The target is a bacterial non-heme iron oxygenase ferredoxin subunit, or possibly one domain of it.

Target sequence: MGEFVKVAKTSDIPAGTVKSFVVENEVIAIFNLNNNYYALKDQCSHMELPLSDGILEDDIIVCAYHGAEFDIKTGDVLCMPAVEPVESFEVKVEDEQIYVSID

Starting nanobody (VHH) sequence: QVQLVESGGGLVQPGGSLRLSCVASGFTGSFVVMNWFRQAPGKEREFVAGVDAETSSTYYADSVKGRFTVSRDDAKNTVYLQMNSLKPEDTGVYYCKRIDFEEGLILWGQGTQVTVSS

The site on the target spans strands carrying hydrophobic I55 and V62 and acidic E57 and E69, plus loops containing A64 to H66 and L78 to P81. The binder meets the strands mainly with CDR3, while its F47 and Y59 rest against the loop around target M80. Numbering is sequential along each chain and follows no antibody scheme.

All structures and binding changes here are computed, not measured. Each round makes substitutions in the baseline, the best binder so far.

## Round 1

How would you describe the impact of Y59S, D100L and I106M on binding?

Result: Negative, the model predicts. Binder Y59 covers target M80 and P81, I106 lies against target I55 and E57, and D100 only grazes target I55. The variant has no reliable pose. Losing the aromatic ring may matter, but the three effects cannot be separated.

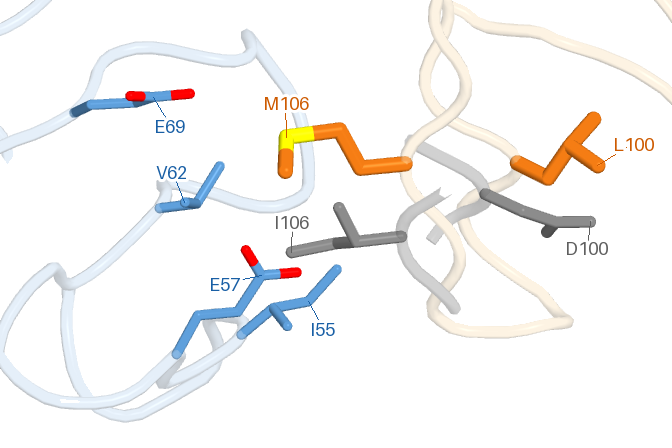
I106M and D100L near target I55 and E57, with old side chains gray, new ones orange and target residues blue. These views use one predicted model apiece and draw its polar contacts as dashes; the description keeps to bonds found in a majority of the models.

## Round 2

Up, down, or flat: binding after T55Q?

Result: Down, as computed. Binder T55 only brushes target H66, and the glutamine variant cannot be placed with confidence. So light a contact does not explain the loss.

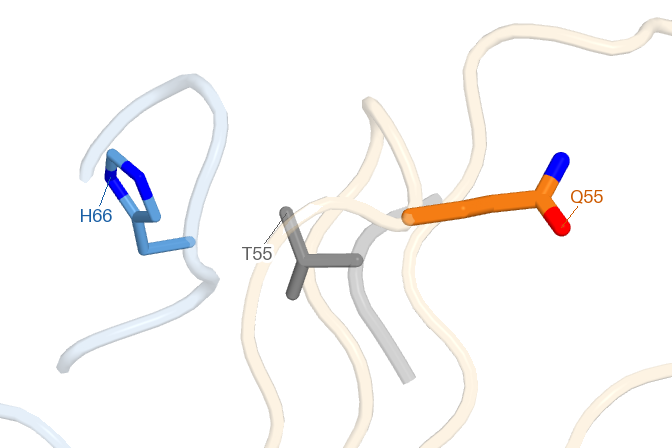
T55Q beside target H66.

## Round 3

What are E54R, F101L and G104R likely to do to binding?

Result: Enhance it, by prediction, and this becomes the baseline. Binder E54 has no steady contact, whereas R54 hydrogen-bonds to the backbone of target Y65. G104 hardly reaches target I55, but R104 packs against it and bonds to the backbone of target D53 and G54.

Of phenylalanine's broad footprint, L101 keeps only target A64, and binder V33 loosens from target H66. The arginines plausibly compensate, being long, positive hydrogen-bond donors on an acidic target.

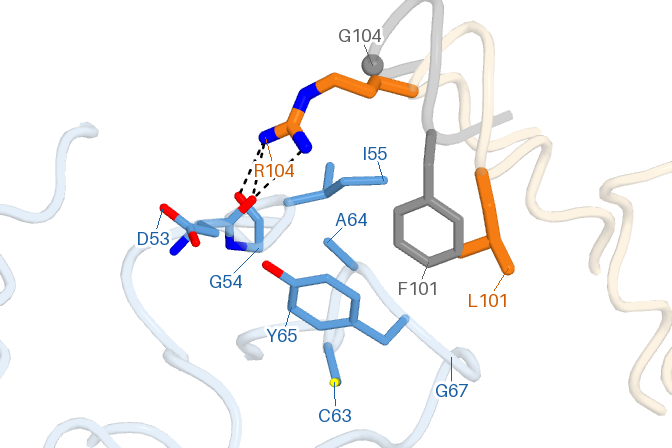
F101L and G104R with target D53, G54, I55 and A64.

## Round 4

Assume V33G, N35L and Y59F are introduced. Is binding predicted to drop?

Result: Yes, sharply, and no dependable pose remains. Binder V33 and N35 make only marginal contact, while Y59 sits on target M80 and P81. Phenylalanine keeps the ring, so the cause could be the missing hydroxyl or a disturbed CDR1.

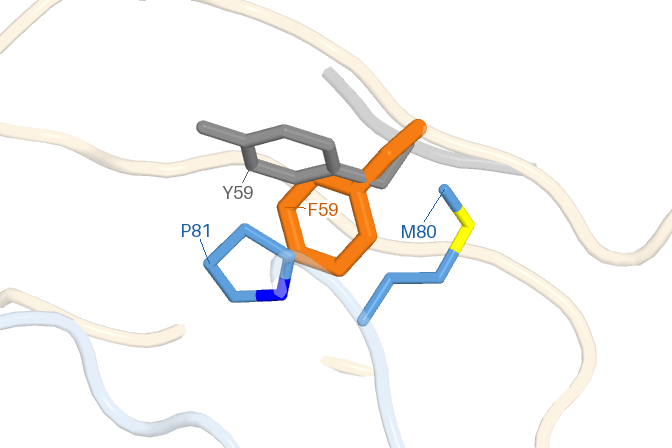
Y59F, overlaid on the earlier pose, beside target M80 and P81.

## Round 5

How would you describe the impact of L101P?

Result: Strongly negative in the model. Binder L101 leans on target A64, and the proline variant finds no convincing pose. Proline restricts the backbone and removes its amide hydrogen, which may distort CDR3.

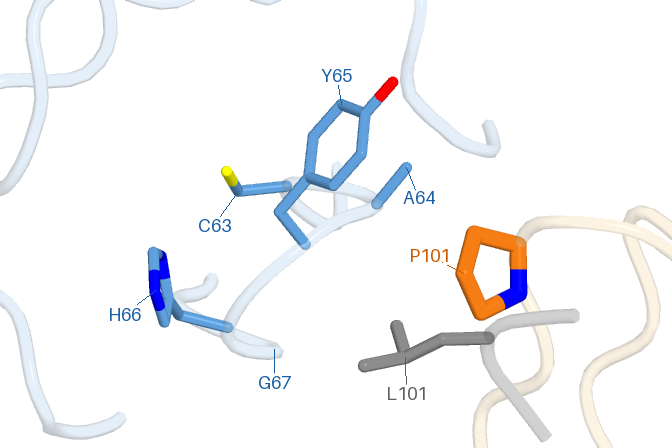
L101P beside target C63 through G67.

## Round 6

Up, down, or flat after V33H, R104H and I106D?

Result: Predicted binding is far down, with the pose uncertain. Binder V33 is peripheral, but histidine probably falls short of the target backbone that R104 reaches. Aspartate at binder position 106 would also replace hydrophobic packing with a negative charge beside target E57.

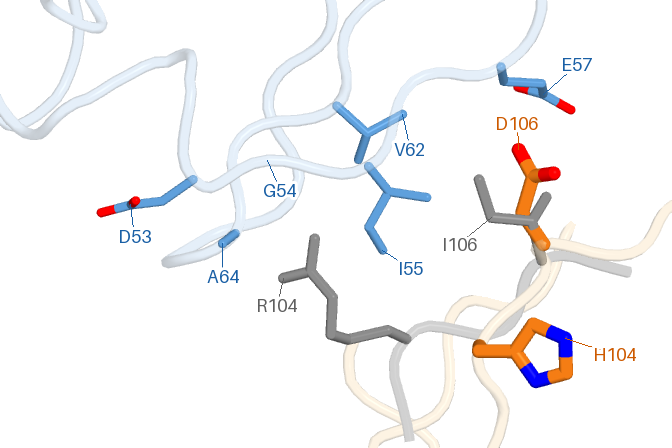
R104H and I106D, overlaid on the earlier pose, near target D53, G54, I55 and E57.

## Round 7

What are I99V, R104H and I106L likely to do?

Result: Greatly diminish predicted binding. Binder I99 contacts target V62, and I106 contacts target I55 and E57. Both positions stay hydrophobic, yet no reliable pose survives. Losing R104's backbone bonds is again a suspect, though it is not isolated here.

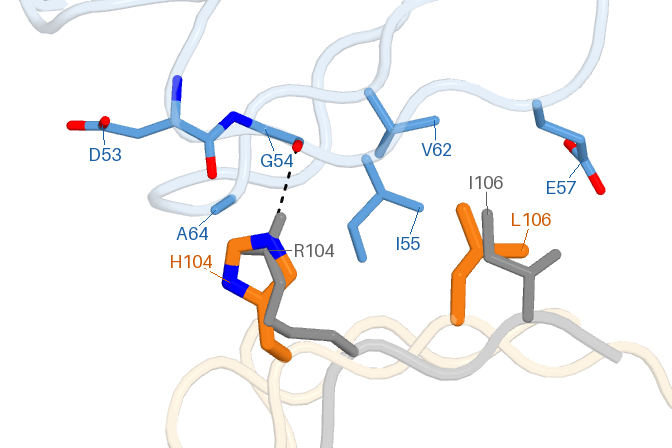
R104H and I106L with target D53, G54, I55 and E57.

## Round 8

Suppose R54G, Y59E and L105V are introduced. Is binding predicted to drop?

Result: Yes, steeply, leaving no trustworthy pose. Glycine removes the side chain that bonds to target Y65, and glutamate seems a poor replacement for a ring against nonpolar target M80 and P81. Binder L105 has little contact to lose.

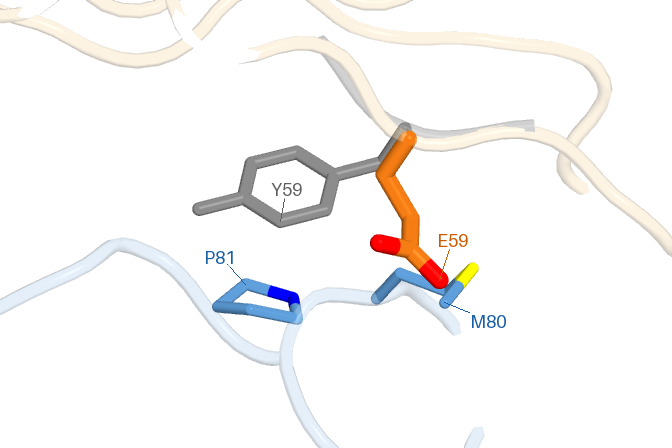
Y59E, overlaid on the earlier pose, at target M80 and P81.

## Round 9

What impact would you expect from N35D, R54F and L105F?

Result: A heavily negative one, as modelled. The pose is unresolved, but phenylalanine cannot supply R54's side-chain bond to target Y65. Binder N35 skims target E69, which might repel an aspartate, while L105 only skims target I55.

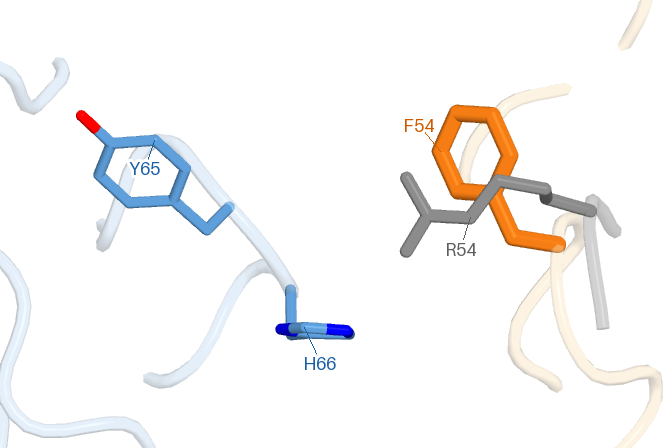
R54F, overlaid on the earlier pose, near target Y65 and H66.

## Round 10

Up, down, or flat after K97Y?

Result: Far down, the model predicts. Binder K97 forms salt bridges with both target E57 and E69, and the tyrosine variant has no settled pose. This single substitution suggests the charge pairing is central, although the ring's bulk may also interfere.

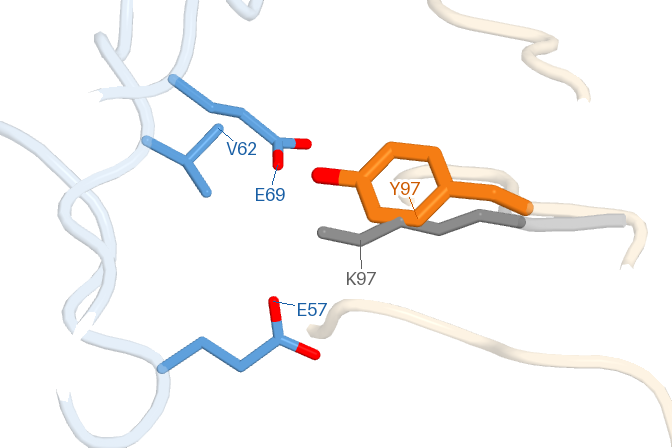
K97Y, overlaid on the earlier pose, with target E57, V62 and E69.

## Round 11

What is I99K likely to do to binding?

Result: Greatly enhance it, by prediction, giving a new baseline. Where I99 rests on target V62, K99 forms a salt bridge with target E69 and a hydrogen bond to the backbone of target G67. Binder L101 gains packing on target G67, and I106 picks up target V62. Lysine apparently satisfies polar groups that isoleucine cannot, while the hydrophobic patch stays covered.

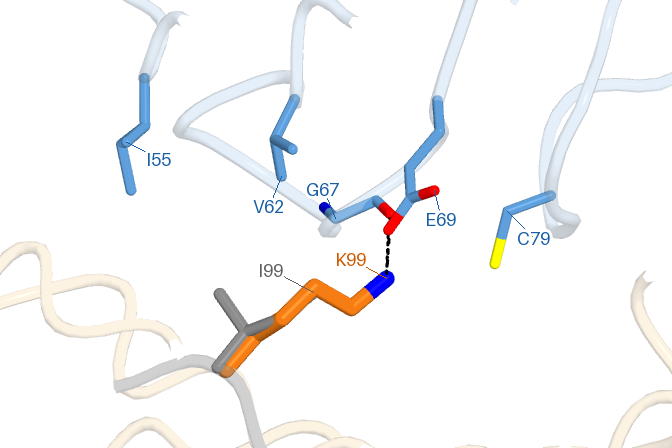
I99K among target V62, G67 and E69.

## Round 12

Assume N35Q, R104K and I106V are introduced. Is binding predicted to drop?

Result: Yes, substantially, with no clear pose. Lysine keeps R104's charge but lacks the branched head that may span the backbone of target D53 and G54. Valine shortens the side chain covering target I55, E57 and V62. Either could be responsible, as could the change at the binder's lightly engaged N35.

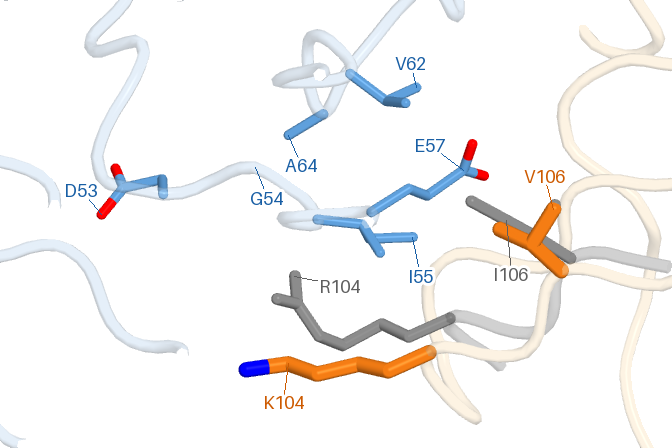
R104K and I106V near target D53, G54, I55 and V62.

## Round 13

How would you describe the impact of R104G?

Result: Severely negative, as computed. Restoring glycine removes the side chain that bonds to target D53 and G54 and packs against target I55, and the pose becomes unreliable. With nothing else changed, this shows how much the modelled complex depends on R104.

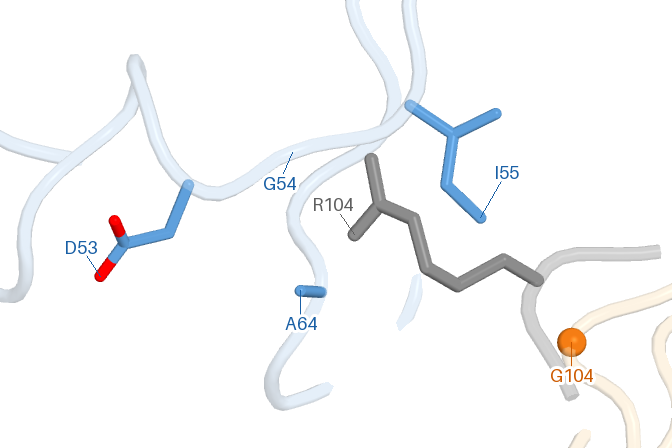
R104G, overlaid on the earlier pose, beside target D53, G54 and I55.

## Round 14

Up, down, or flat after R54Y, K99Q and L101I?

Result: Predicted binding is far down. Binder Y54 keeps the bond to target Y65 and adds packing, and V33 regains target H66. Binder position 101 shifts from target A64, H66 and G67 to Y65. Q99 bonds to the backbone of target C63 but loses lysine's links to target G67 and E69, a loss that plausibly outweighs the added packing.

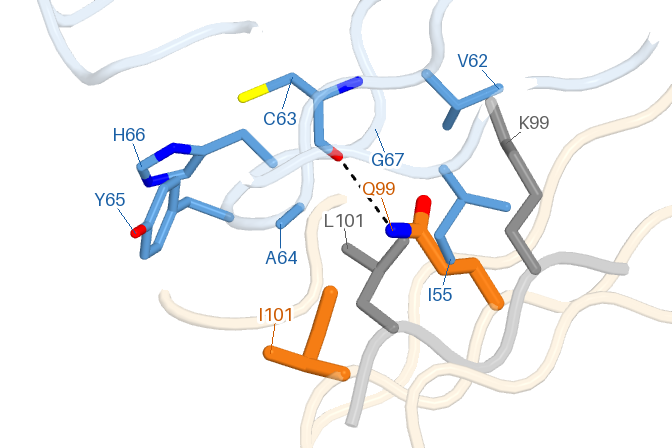
L101I and K99Q with target C63, A64, Y65 and G67.

## Round 15

What are F31Y, A53L and S57D likely to do?

Result: Enhance predicted binding, and all three join the baseline. Binder F31 has no steady contact, but Y31 hydrogen-bonds to the backbone of target Y65. Binder positions 53 and 57 have no lasting contact before or after. The new hydroxyl is the likeliest explanation, though it is not tested alone.

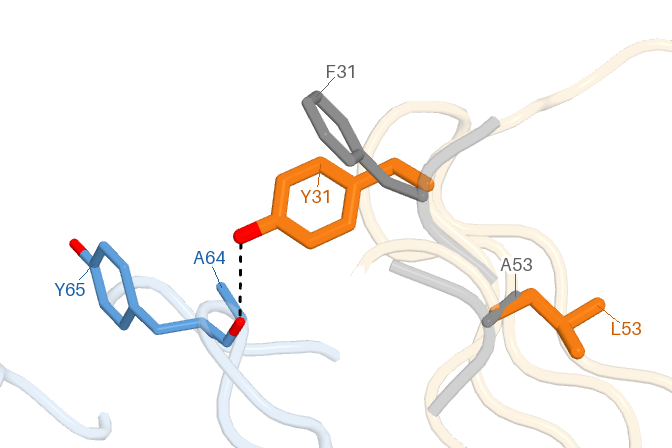
F31Y and A53L with target A64 and Y65.

## Round 16

Suppose D52L, D100N and I106D are introduced. Is binding predicted to drop?

Result: Yes, by a wide margin, and the pose is indeterminate. Binder D52 and D100 scarcely meet the target, whereas I106 covers target I55, E57 and V62. An aspartate there probably sacrifices packing and repels the glutamate.

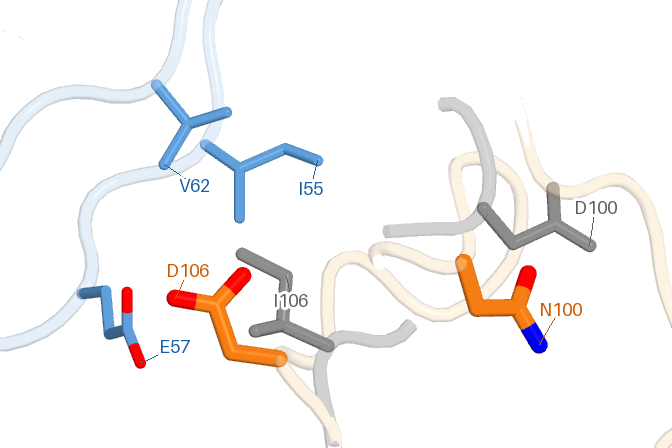
I106D and D100N, overlaid on the earlier pose, near target I55, E57 and V62.

## Round 17

What impact would you expect from N35Q, K99R and I106V?

Result: A strongly negative one in the model, with no secure pose. Arginine may not fit where K99 reaches target G67 and E69. However, N35Q and I106V also appear in round 12, so that pair could account for both losses.

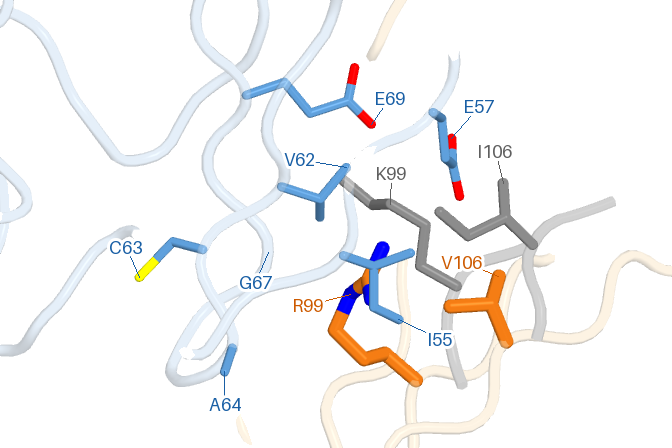
K99R and I106V among target I55, V62, G67 and E69.

## Round 18

Up, down, or flat after Y31F, M34Q and K99I?

Result: Far down, as computed. Binder F31 loses the bond to target Y65, and I99 returns to target V62, giving up target G67 and E69. The neighbouring packing gained in round 11 also disappears, while binder position 34 stays out of steady contact. Undoing those polar links probably explains the fall.

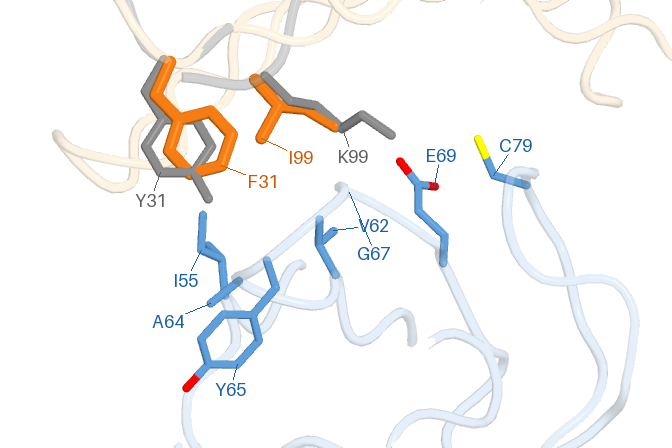
K99I and Y31F with target V62, Y65, G67 and E69.

## What this target wants

The best design comes from round 15 and is predicted to bind far better than the start. It carries F31Y, A53L, E54R, S57D, I99K, F101L and G104R.

Final sequence: QVQLVESGGGLVQPGGSLRLSCVASGFTGSYVVMNWFRQAPGKEREFVAGVDLRTSDTYYADSVKGRFTVSRDDAKNTVYLQMNSLKPEDTGVYYCKRKDLEERLILWGQGTQVTVSS

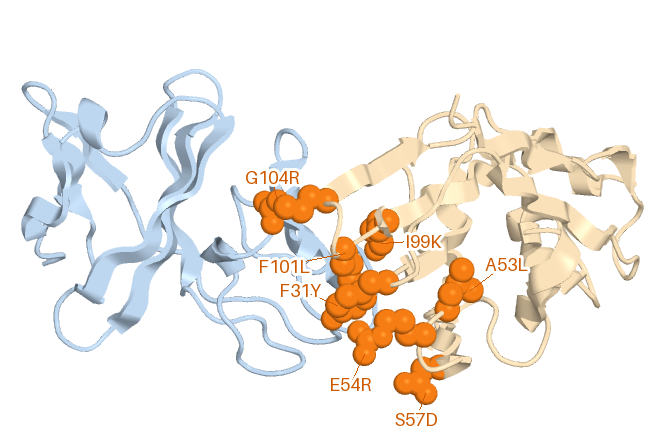
The final complex, with the target pale blue, the binder pale orange and side chains that differ from the start as orange spheres.

The predictions favor a positively charged CDR3, with K97 pairing with target E57 and E69, K99 reaching target E69 and G67, and R104 bonding to the backbone of target D53 and G54. Single substitutions support all three.

They also favor a donor for the backbone of target Y65, supplied earlier by binder R54 and finally by Y31. Hydrophobic packing surrounds these links: binder L101 and I106 cover the target's A64 loop and strands, and aromatic F37, F47 and Y59 cover target C79 to P81. Binder W108 adds a hydrogen bond to target E57.

The predictions disfavor removing those three positive side chains or placing proline at binder position 101. With less certainty, because the substitutions come in groups, they also disfavor an acid at binder position 106 and loss of the ring at 59.